Designing a minibinder against an ImmA/IrrE family metallo-endopeptidase

The surface that the binder covers on this Oscillospiraceae protein is made of β-strands, their adjoining loops and short stretches of helix. It offers aromatic side chains, exposed backbone groups and scattered charges. The binder is a helical protein of 70 residues that rests on it mainly through its first and fourth helices.

Target sequence: MFIDRIYDFTQKTIRKARTADPYELAEQLGITVKYKSFGDLKGTYFISKRQPFIILNDTLDEVMERVVLAHEIGHHQLHRHIAVGNFQEFGYFDMTSKPEKEANLFAANFLITDEDVISLAEEQYTSEQTACMLKIPHQLLLIKMEDMNKRGYGFNLFYVPRGDFLGR

Starting binder: SEELQRKIVSLIRSGGDQDEIIELIEKLMQENPELAEEVEEMVEDEDSELDRYISMVVAVAQFFYNLAQQ

Backbone model:
């Protein structure tokens, strides 16, 4: 999946599922979500005996948990079919890798609508205020707005989104 | 080895054969004693085969994440 098509794919996912709640989406997709305490890794996705699993670190706050869940659903939707013997596109737990950027963009587009961003920008809120009001990390909003600019919007972004924000 | 690590991640994400995945993880543990210690700690109190496997995969994912930070 090319990164410039993630928005369209995410919108198709939302329309098909009729939900923007990542917990409801995981249930509809048949994904088993479990919680464990582990180091700084926030979550992981895998398949066992044909059953998809998302394991979330139980130390996450509610805002970050929603974001990590949406990110891991992105892996379910985009990255189940990475070729086993071909490593050309496979990022090795590199949070700036193409698969991780695609999952971040899926999460941004799933959790944040274009309309949310436009309406709050028209009310002259800053990007930091907007992220607070939408209950999302500021870095995820920056990823969303950067993608909106690639689709023809004209936001002035004074900050570059960090690709590794979920690795911390 | 890097080839071993890539194969493990690919199989885990694609739903490969679980016995093969366990064999590869055990081989990785042989090469990396700190991973072996973490896996043993995480599976110690698990009662089910599924929960032990989940703990093993999580420990390996944490290990790969730590390597990527270097």
């Amino acid at each position: 999946m090319f990164i410039d098509r993630i928005y369209d794919f995410t919108q198709k996912t939302i329309r098909k599922a009729r939900t923007a709640d990542p917990y409801e989406l995981a249930e509809q997709l048949g994904i088993t979500v479990k919680y464990k305490s582990f180091g700084d890794l926030k979550g992981t996705y895998f398949i066992s005996k044909r059953q998809p699993f998302i394991i979330l670190n139980d130390t996450l706050d509610e805002v970050m948990e929603r974001v990590v869940l949406a990110h891991e659903i992105g892996h379910h939707q985009l990255h189940r079919h990475i070729a086993v013997g071909n490593f050309q596109e496979f990022g090795y737990f590199d949070m700036t890798s193409k698969p991780e950027k695609e999952a971040n963009l899926f999460a941004a587009n799933f959790l944040i609508t274009d309309e949310d961003v436009i309406s709050l920008a028209e009310e002259q809120y800053t990007s930091e205020q907007t992220a607070c009001m939408l209950k999302i990390p500021h870095q995820l909003l920056l990823i969303k707005m950067e993608d909106m600019n690639k689709r023809g919007y004209g936001f002035n972004l004074f900050y570059v989104p960090r690709g590794d924000f979920l690795g911390r | 080895s890097e080839e071993l690590q890539r194969k493990i991640v690919s199989l885990i994400r694609s739903g490969g054969d679980q016995d093969e995945i366990i064999e590869l993880i055990e081989k990785l543990m042989q090469e990396n004693p700190e991973l072996a210690e973490e896996v043993e700690e995480m599976v110690e109190d698990e009662d089910s085969e599924l929960d032990r496997y989940i703990s093993m995969v999580v420990a390996v994912a944490q290990f790969f994440y730590n390597l990527a930070q270097q």

All structures and binding effects described here are computed, not measured, and may be mistaken. Every replacement is made in the binder. Each mutant is built from the current lead, initially the starting binder, and its replacements are kept only if it becomes the new lead.

1. Relative to the starting binder, S14N, Q18D, Q62W and F64M make the predicted interaction weaker. Binder Gln62 hydrogen-bonds to the backbone of the target's Gly39, Asp40 and Leu41, whereas the bulky tryptophan only grazes this loop. Met64 keeps the contact with target Phe93, and Asn14 reaches target Ala83. The lost hydrogen bonds may contribute, but the four replacements cannot be separated.

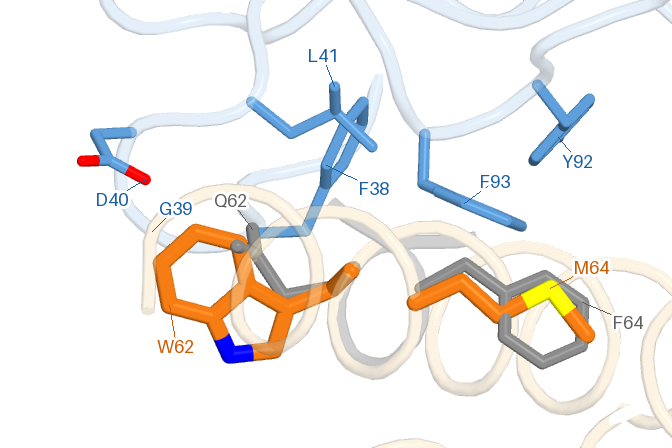
Q62W and F64M near target Gly39, Asp40, Leu41 and Phe93, with old side chains in gray, new ones in orange and target residues in blue. Throughout, dashed lines are the polar contacts of just the one model drawn; only those that persist from model to model count as bonds in the text.

2. Introduced together, I12L, V57H, A61F and Y65H give a lower computed affinity. Binder Leu12 and His57 retain contact with target Phe46, Phe61 now reaches it too, and His65 hydrogen-bonds to target Asp40. Added contacts are therefore no guarantee of improvement. Possible costs are the loss of binder Gln18's hydrogen bond to target Ser48 and the approach of binder Arg13 to the like-charged target Arg168.

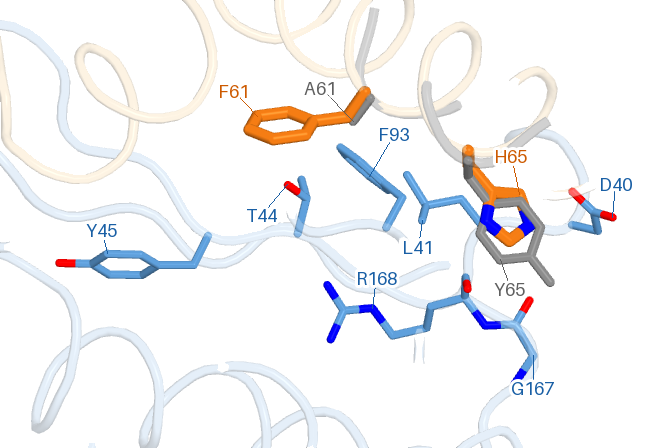
Y65H and A61F with target Asp40, Leu41, Thr44, Phe93 and Arg168.

3. The predicted effect of Q18D and V57A is that binding gets weaker. In the binder's second helix, Asp18 preserves the hydrogen bond to target Ser48. Ala57, in the fourth, still touches target Phe46, but a lone methyl group presumably covers that ring less well than valine does. Binder Ser10 also loses contact with target Val84.

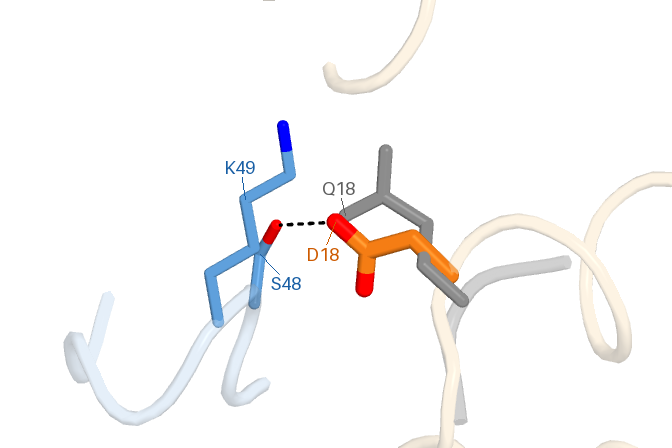
Q18D beside target Ser48 and Lys49.

4. Compared with the current lead, R6Y, I12R, L50M and Q62T weaken the modelled interaction. Binder Tyr6 gains packing against target Phe87 and Phe90. However, Met50 largely loses leucine's contact with target Phe53, and the short Thr62 makes none of glutamine's hydrogen bonds. Arg12 keeps the backbone hydrogen bond to target Ile47, but brings a charged group that may suit the neighboring target Phe46 poorly.

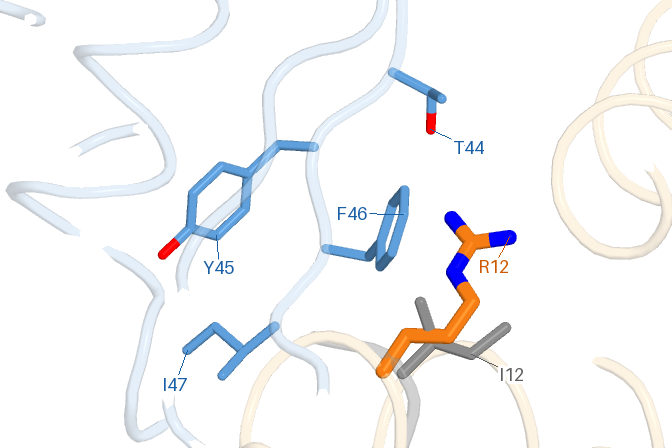
I12R alongside target Thr44, Tyr45, Phe46 and Ile47.

5. With R13H and Q62M, the predicted affinity is essentially conserved. Binder residue 13 leaves target His75 to lie against Tyr45 and His79, hydrogen-bonding to the latter's backbone. Met62 exchanges glutamine's hydrogen bonds for nonpolar contact with target Phe38. Either those bonds are dispensable or the new contacts compensate. The current lead is retained.

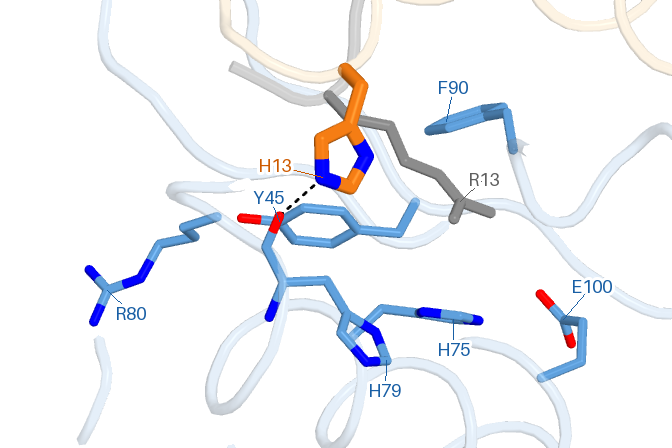
R13H among target Tyr45, His75, His79 and Arg80.

6. The expected effect of M42F, L50I, F64D and Y65F is that binding gets much weaker. The binder shifts on the surface and loses the backbone hydrogen bond from its Ile12 to target Ile47. Asp64, a charge placed where a ring met target Phe93, makes no stable contact. Neither does Phe65, which lacks tyrosine's hydroxyl and no longer bonds to target Gly167. These losses near the end of the fourth helix plausibly unseat the binder.

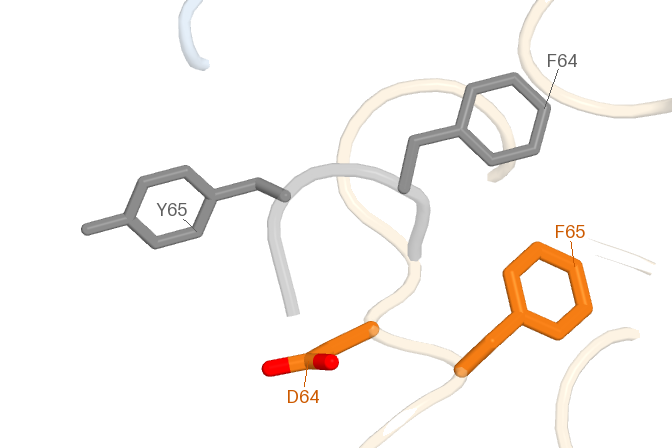
Y65F and F64D, with the previous binder laid onto the new pose and no target residue near enough to be drawn.

7. Relative to the current lead, R6E, Q30K, M42L and L50I make the predicted interaction neither stronger nor weaker. Binder Lys30 and Leu42 have no lasting target contact, Glu6 touches target Phe87, and Ile50 takes over leucine's place against target Phe53. This tolerance suggests that L50I was not the main problem in mutant 6. The lead is unchanged.

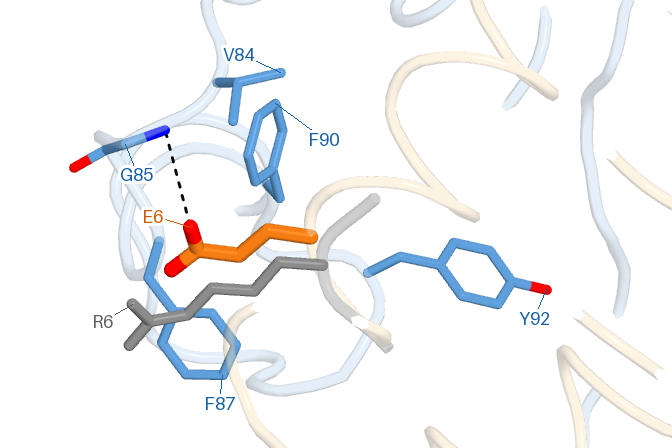
R6E near target Val84, Phe87, Phe90 and Tyr92.

8. Introduced into the binder, V9L, Q18D, L50H and A61S improve the computed affinity. His50 stays against target Phe53 and adds a hydrogen bond to target Ser48, which binder Asp18 also engages. Ser61 keeps alanine's packing while its hydroxyl bonds to target Thr44, and Leu9 lies on target Phe93. Adding hydrogen bonds while preserving packing probably explains the gain, though no one replacement can be credited. All four enter the new lead.

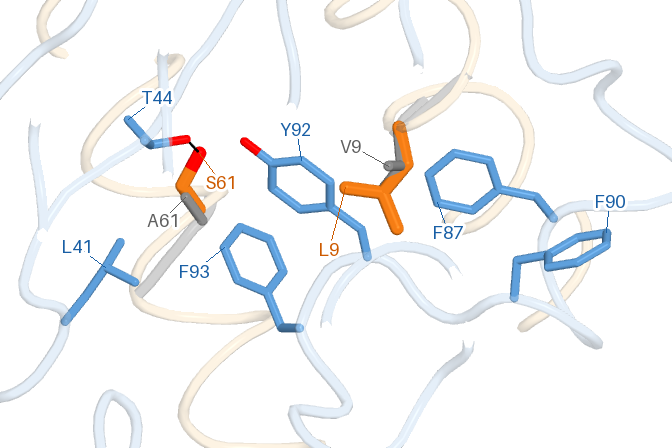
A61S and V9L with target Thr44, Phe87, Phe90 and Phe93.

9. The predicted result of L9I, S14T, V57A and Q69N is much weaker binding. The contacts do little to explain it: binder Ile9 touches target Phe90 as well as Phe93, Thr14 remains marginal, and Asn69 gains a hydrogen bond to the backbone of target Phe93. V57A is shared with mutant 3, which raises the suspicion that target Phe46 needs more cover than alanine provides.

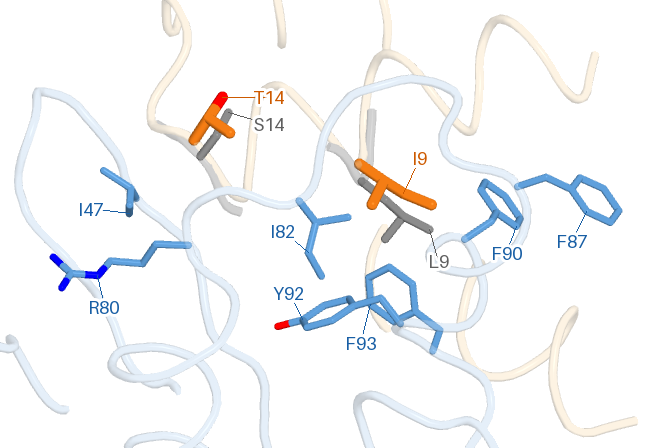
L9I and S14T with target Ile47, Arg80, Ile82, Phe90 and Phe93.

10. Against the current lead, L9V, D18T, I54H and Y65R make the modelled interaction far weaker. Binder Val9 loses target Phe93, Thr18 loses the hydrogen bond to target Ser48, and Arg65 gives up packing on target Asp40 and Phe93. Binder Ile54 sits against target Lys34, Phe46, Phe53 and Ile55. Histidine here bonds to Lys34 but releases Ile55, and is probably too polar for this largely hydrophobic patch.

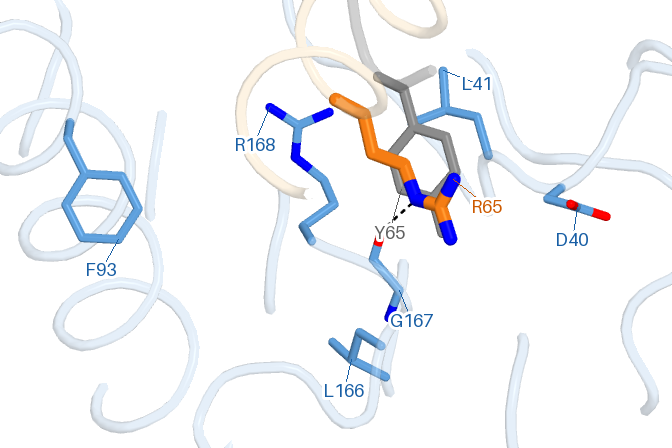
Y65R near target Asp40, Leu41, Phe93 and Gly167.

11. Together, K7Q, R13H, G15L and E46L give a predicted affinity that is severely compromised. Binder Arg13 had hydrogen-bonded to target His75 and Tyr92, and histidine now makes only glancing contacts, unlike in mutant 5. Leu46 cannot form glutamate's salt bridge with target Lys36. Leu15 gains contact with target Ile47, but removing glycine may strain the binder loop that follows the first helix.

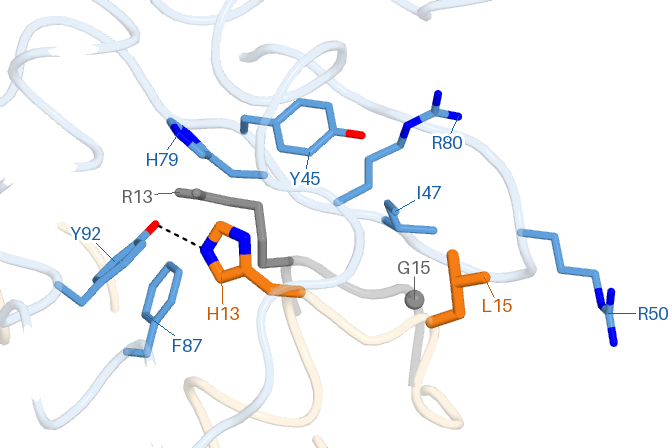
R13H and G15L with target Tyr45, Ile47, His79 and Tyr92.

12. The expected effect of I12L and Q69N is that binding gets stronger. Binder Leu12 keeps both the packing on target Phe46 and the backbone hydrogen bond to target Ile47, while Asn69 only brushes target Phe93. No new contact accounts for the gain, although leucine generally suits a helix better than β-branched isoleucine. Both replacements are carried forward in the new lead.

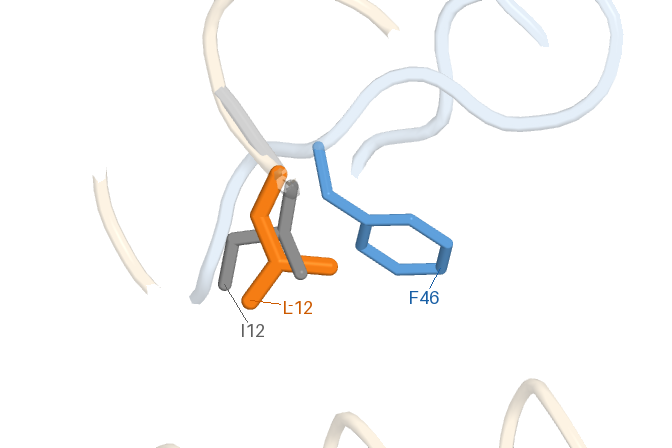
I12L against target Phe46.

13. Relative to the current lead, E2D, L12F, D51G and A68L make the predicted interaction weaker. Binder Phe12 preserves leucine's contacts and adds none, while Leu68 meets target Tyr92 and Thr96 instead of Phe93. Gly51 loses a faint contact with target Lys34, and its flexibility may loosen the fourth helix. Binder Leu9 also parts from target Phe87.

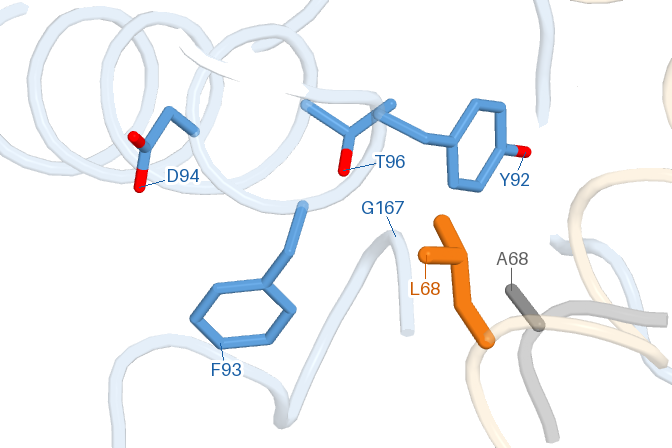
A68L near target Tyr92, Phe93 and Thr96.

14. Introduced into the binder, E2D and G15K reduce the computed affinity. Asp2 makes no stable target contact, but Lys15 places a positive charge close to target Arg50, so repulsion is a reasonable explanation. E2D cannot be cleared, however: both mutants carrying it lose the contact between binder Leu9 and target Phe87.

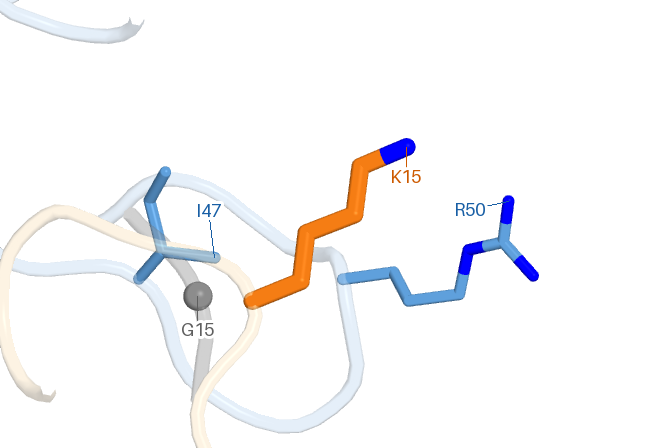
G15K beside target Ile47 and Arg50.

15. The computed effect of L12Y, G15I, E46R and N69Y is that binding gets much weaker. Binder Arg46 abolishes the salt bridge to target Lys36, and binder Leu9 and Phe64 both lose target Phe93. New contacts from Ile15 to target Arg50 and Tyr69 to target Arg168 apparently do not compensate. Leucine, lysine and isoleucine at binder position 15 have all accompanied predicted losses, suggesting that the loop prefers glycine.

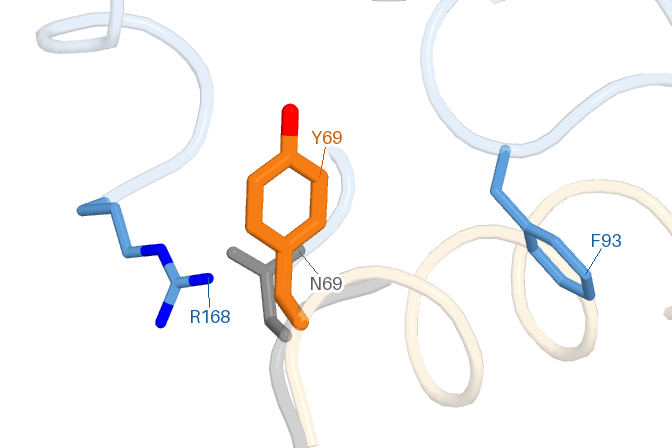
N69Y with target Phe93 and Arg168.

16. Compared with the current lead, K7A, R13M, Y53N and Y65H weaken the modelled interaction. Binder Met13 reproduces arginine's packing on target Tyr45 and His75, but not its hydrogen bond to His75. His65 again bonds to target Asp40. Asn53 has no lasting contact, and neighboring binder Ile54 loses target Lys34 and Ile55, so Tyr53 may help position this part of the helix.

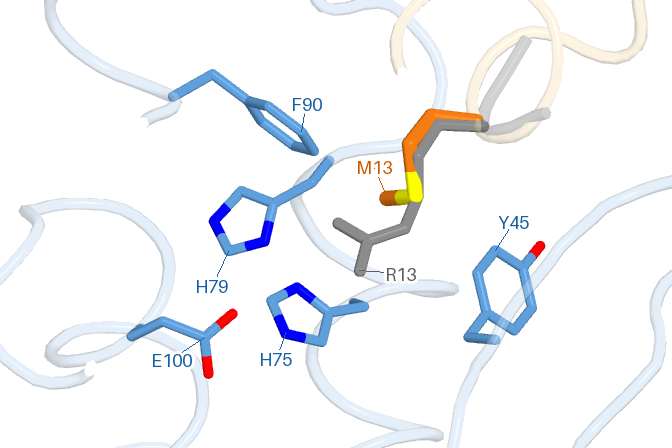
R13M among target Tyr45, His75 and His79.

17. With R13Q, S55P, Q62N and F64L, the predicted affinity falls sharply. Binder Gln13 makes only fleeting contacts, Leu64 loses target Phe93, and the shorter Asn62 bonds only to Leu41 of the target loop. Pro55 removes serine's hydrogen bond to target Lys36 and, lacking a backbone NH, probably distorts the fourth helix. Consistent with this, binder His50 detaches from target Ser48 and Phe53.

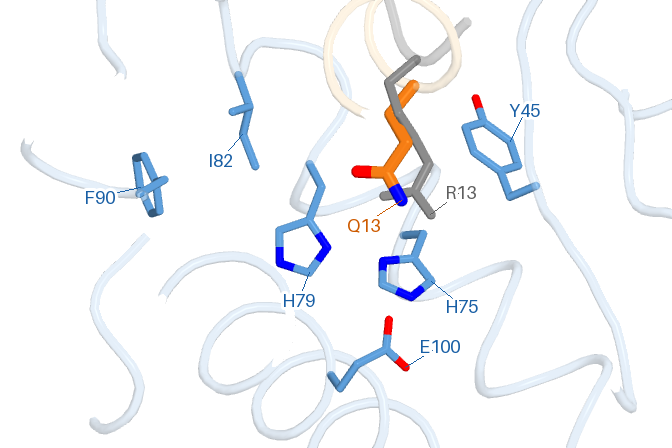
R13Q with target Tyr45, His75, His79 and Ile82.

18. The expected effect of Q5L, L11M, S14T and F64A is that binding gets stronger. Binder Leu5 provides a nonpolar partner for target Phe87, and Thr14 settles against target His81, while Met11 makes no steady contact. Ala64 meets target Phe90, where phenylalanine had met Phe93, and binder Arg13 leaves target Tyr45 and His75. The target's aromatic segment thus seems to sit differently, perhaps helped by the smaller residue at 64. All four replacements pass into the new lead.

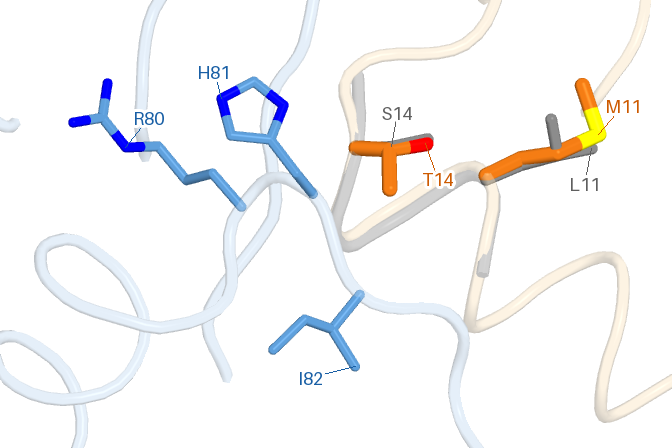
S14T and L11M with target Arg80, His81 and Ile82.

19. Relative to the current lead, L5N, L9Y, Y65P and L67P make the predicted interaction far weaker. Binder Asn5 loses target Phe87, and Tyr9 loses leucine's packing on target Val84, Phe87 and Phe90. Pro65 gives up tyrosine's contacts with target Asp40, Leu41 and Phe90, and the two prolines probably disrupt the end of the fourth helix. The whole binder shifts, separating its Ser61 from target Thr44.

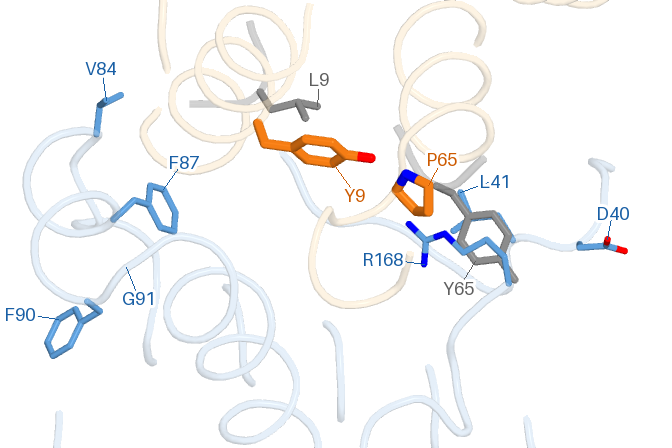
Y65P and L9Y with target Asp40, Leu41, Val84, Phe87 and Phe90.

The best design overall is mutant 18, which combines Q5L, V9L, L11M, I12L, S14T, Q18D, L50H, A61S, F64A and Q69N. Its interface is modelled with confidence, and it is predicted to bind far better than the starting binder.

Final binder: SEELLRKILSMLRTGGDDDEIIELIEKLMQENPELAEEVEEMVEDEDSEHDRYISMVVAVSQFAYNLANQ

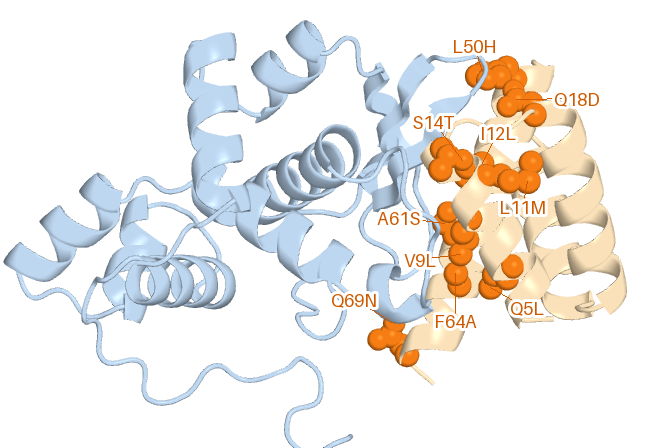
The final complex, with the target in pale blue, the binder in pale orange and side chains that differ from the start as orange spheres.

The predictions favor a binder that covers two hydrophobic areas of this target, although the case for any one residue rests on mutants with several replacements. On the target's strands, Phe38, Phe46, Phe53 and Ile55 are best met by medium-sized aliphatic side chains: binder Leu12, Ile54, Val57 and Val58, with the backbone of residue 12 bonded to target Ile47. At target Val84, Phe87 and Phe90, the favored partners are leucines at binder positions 5 and 9 and alanines at 64 and 68. Binder Tyr65 spans target Leu41 and Phe90, and every mutant that replaces it is predicted to bind less well.

Around these areas, the models favor polar groups matched to specific partners. Binder Asp18 and His50 bond to target Ser48, the small Ser61 to target Thr44, and Gln62 to the backbone of target residues 39 to 41. Acidic binder residues Glu46 and Asp51 pair with target Lys36 and Lys34, respectively, and the long, basic Arg13 reaches target Glu89. The predictions argue against proline in the fourth helix, loss of the acid at binder position 46, histidine at 54 or 57, alanine at 57 and aromatic rings at 12. They also favor keeping binder Gly15, and especially avoiding a positive charge there, next to target Arg50.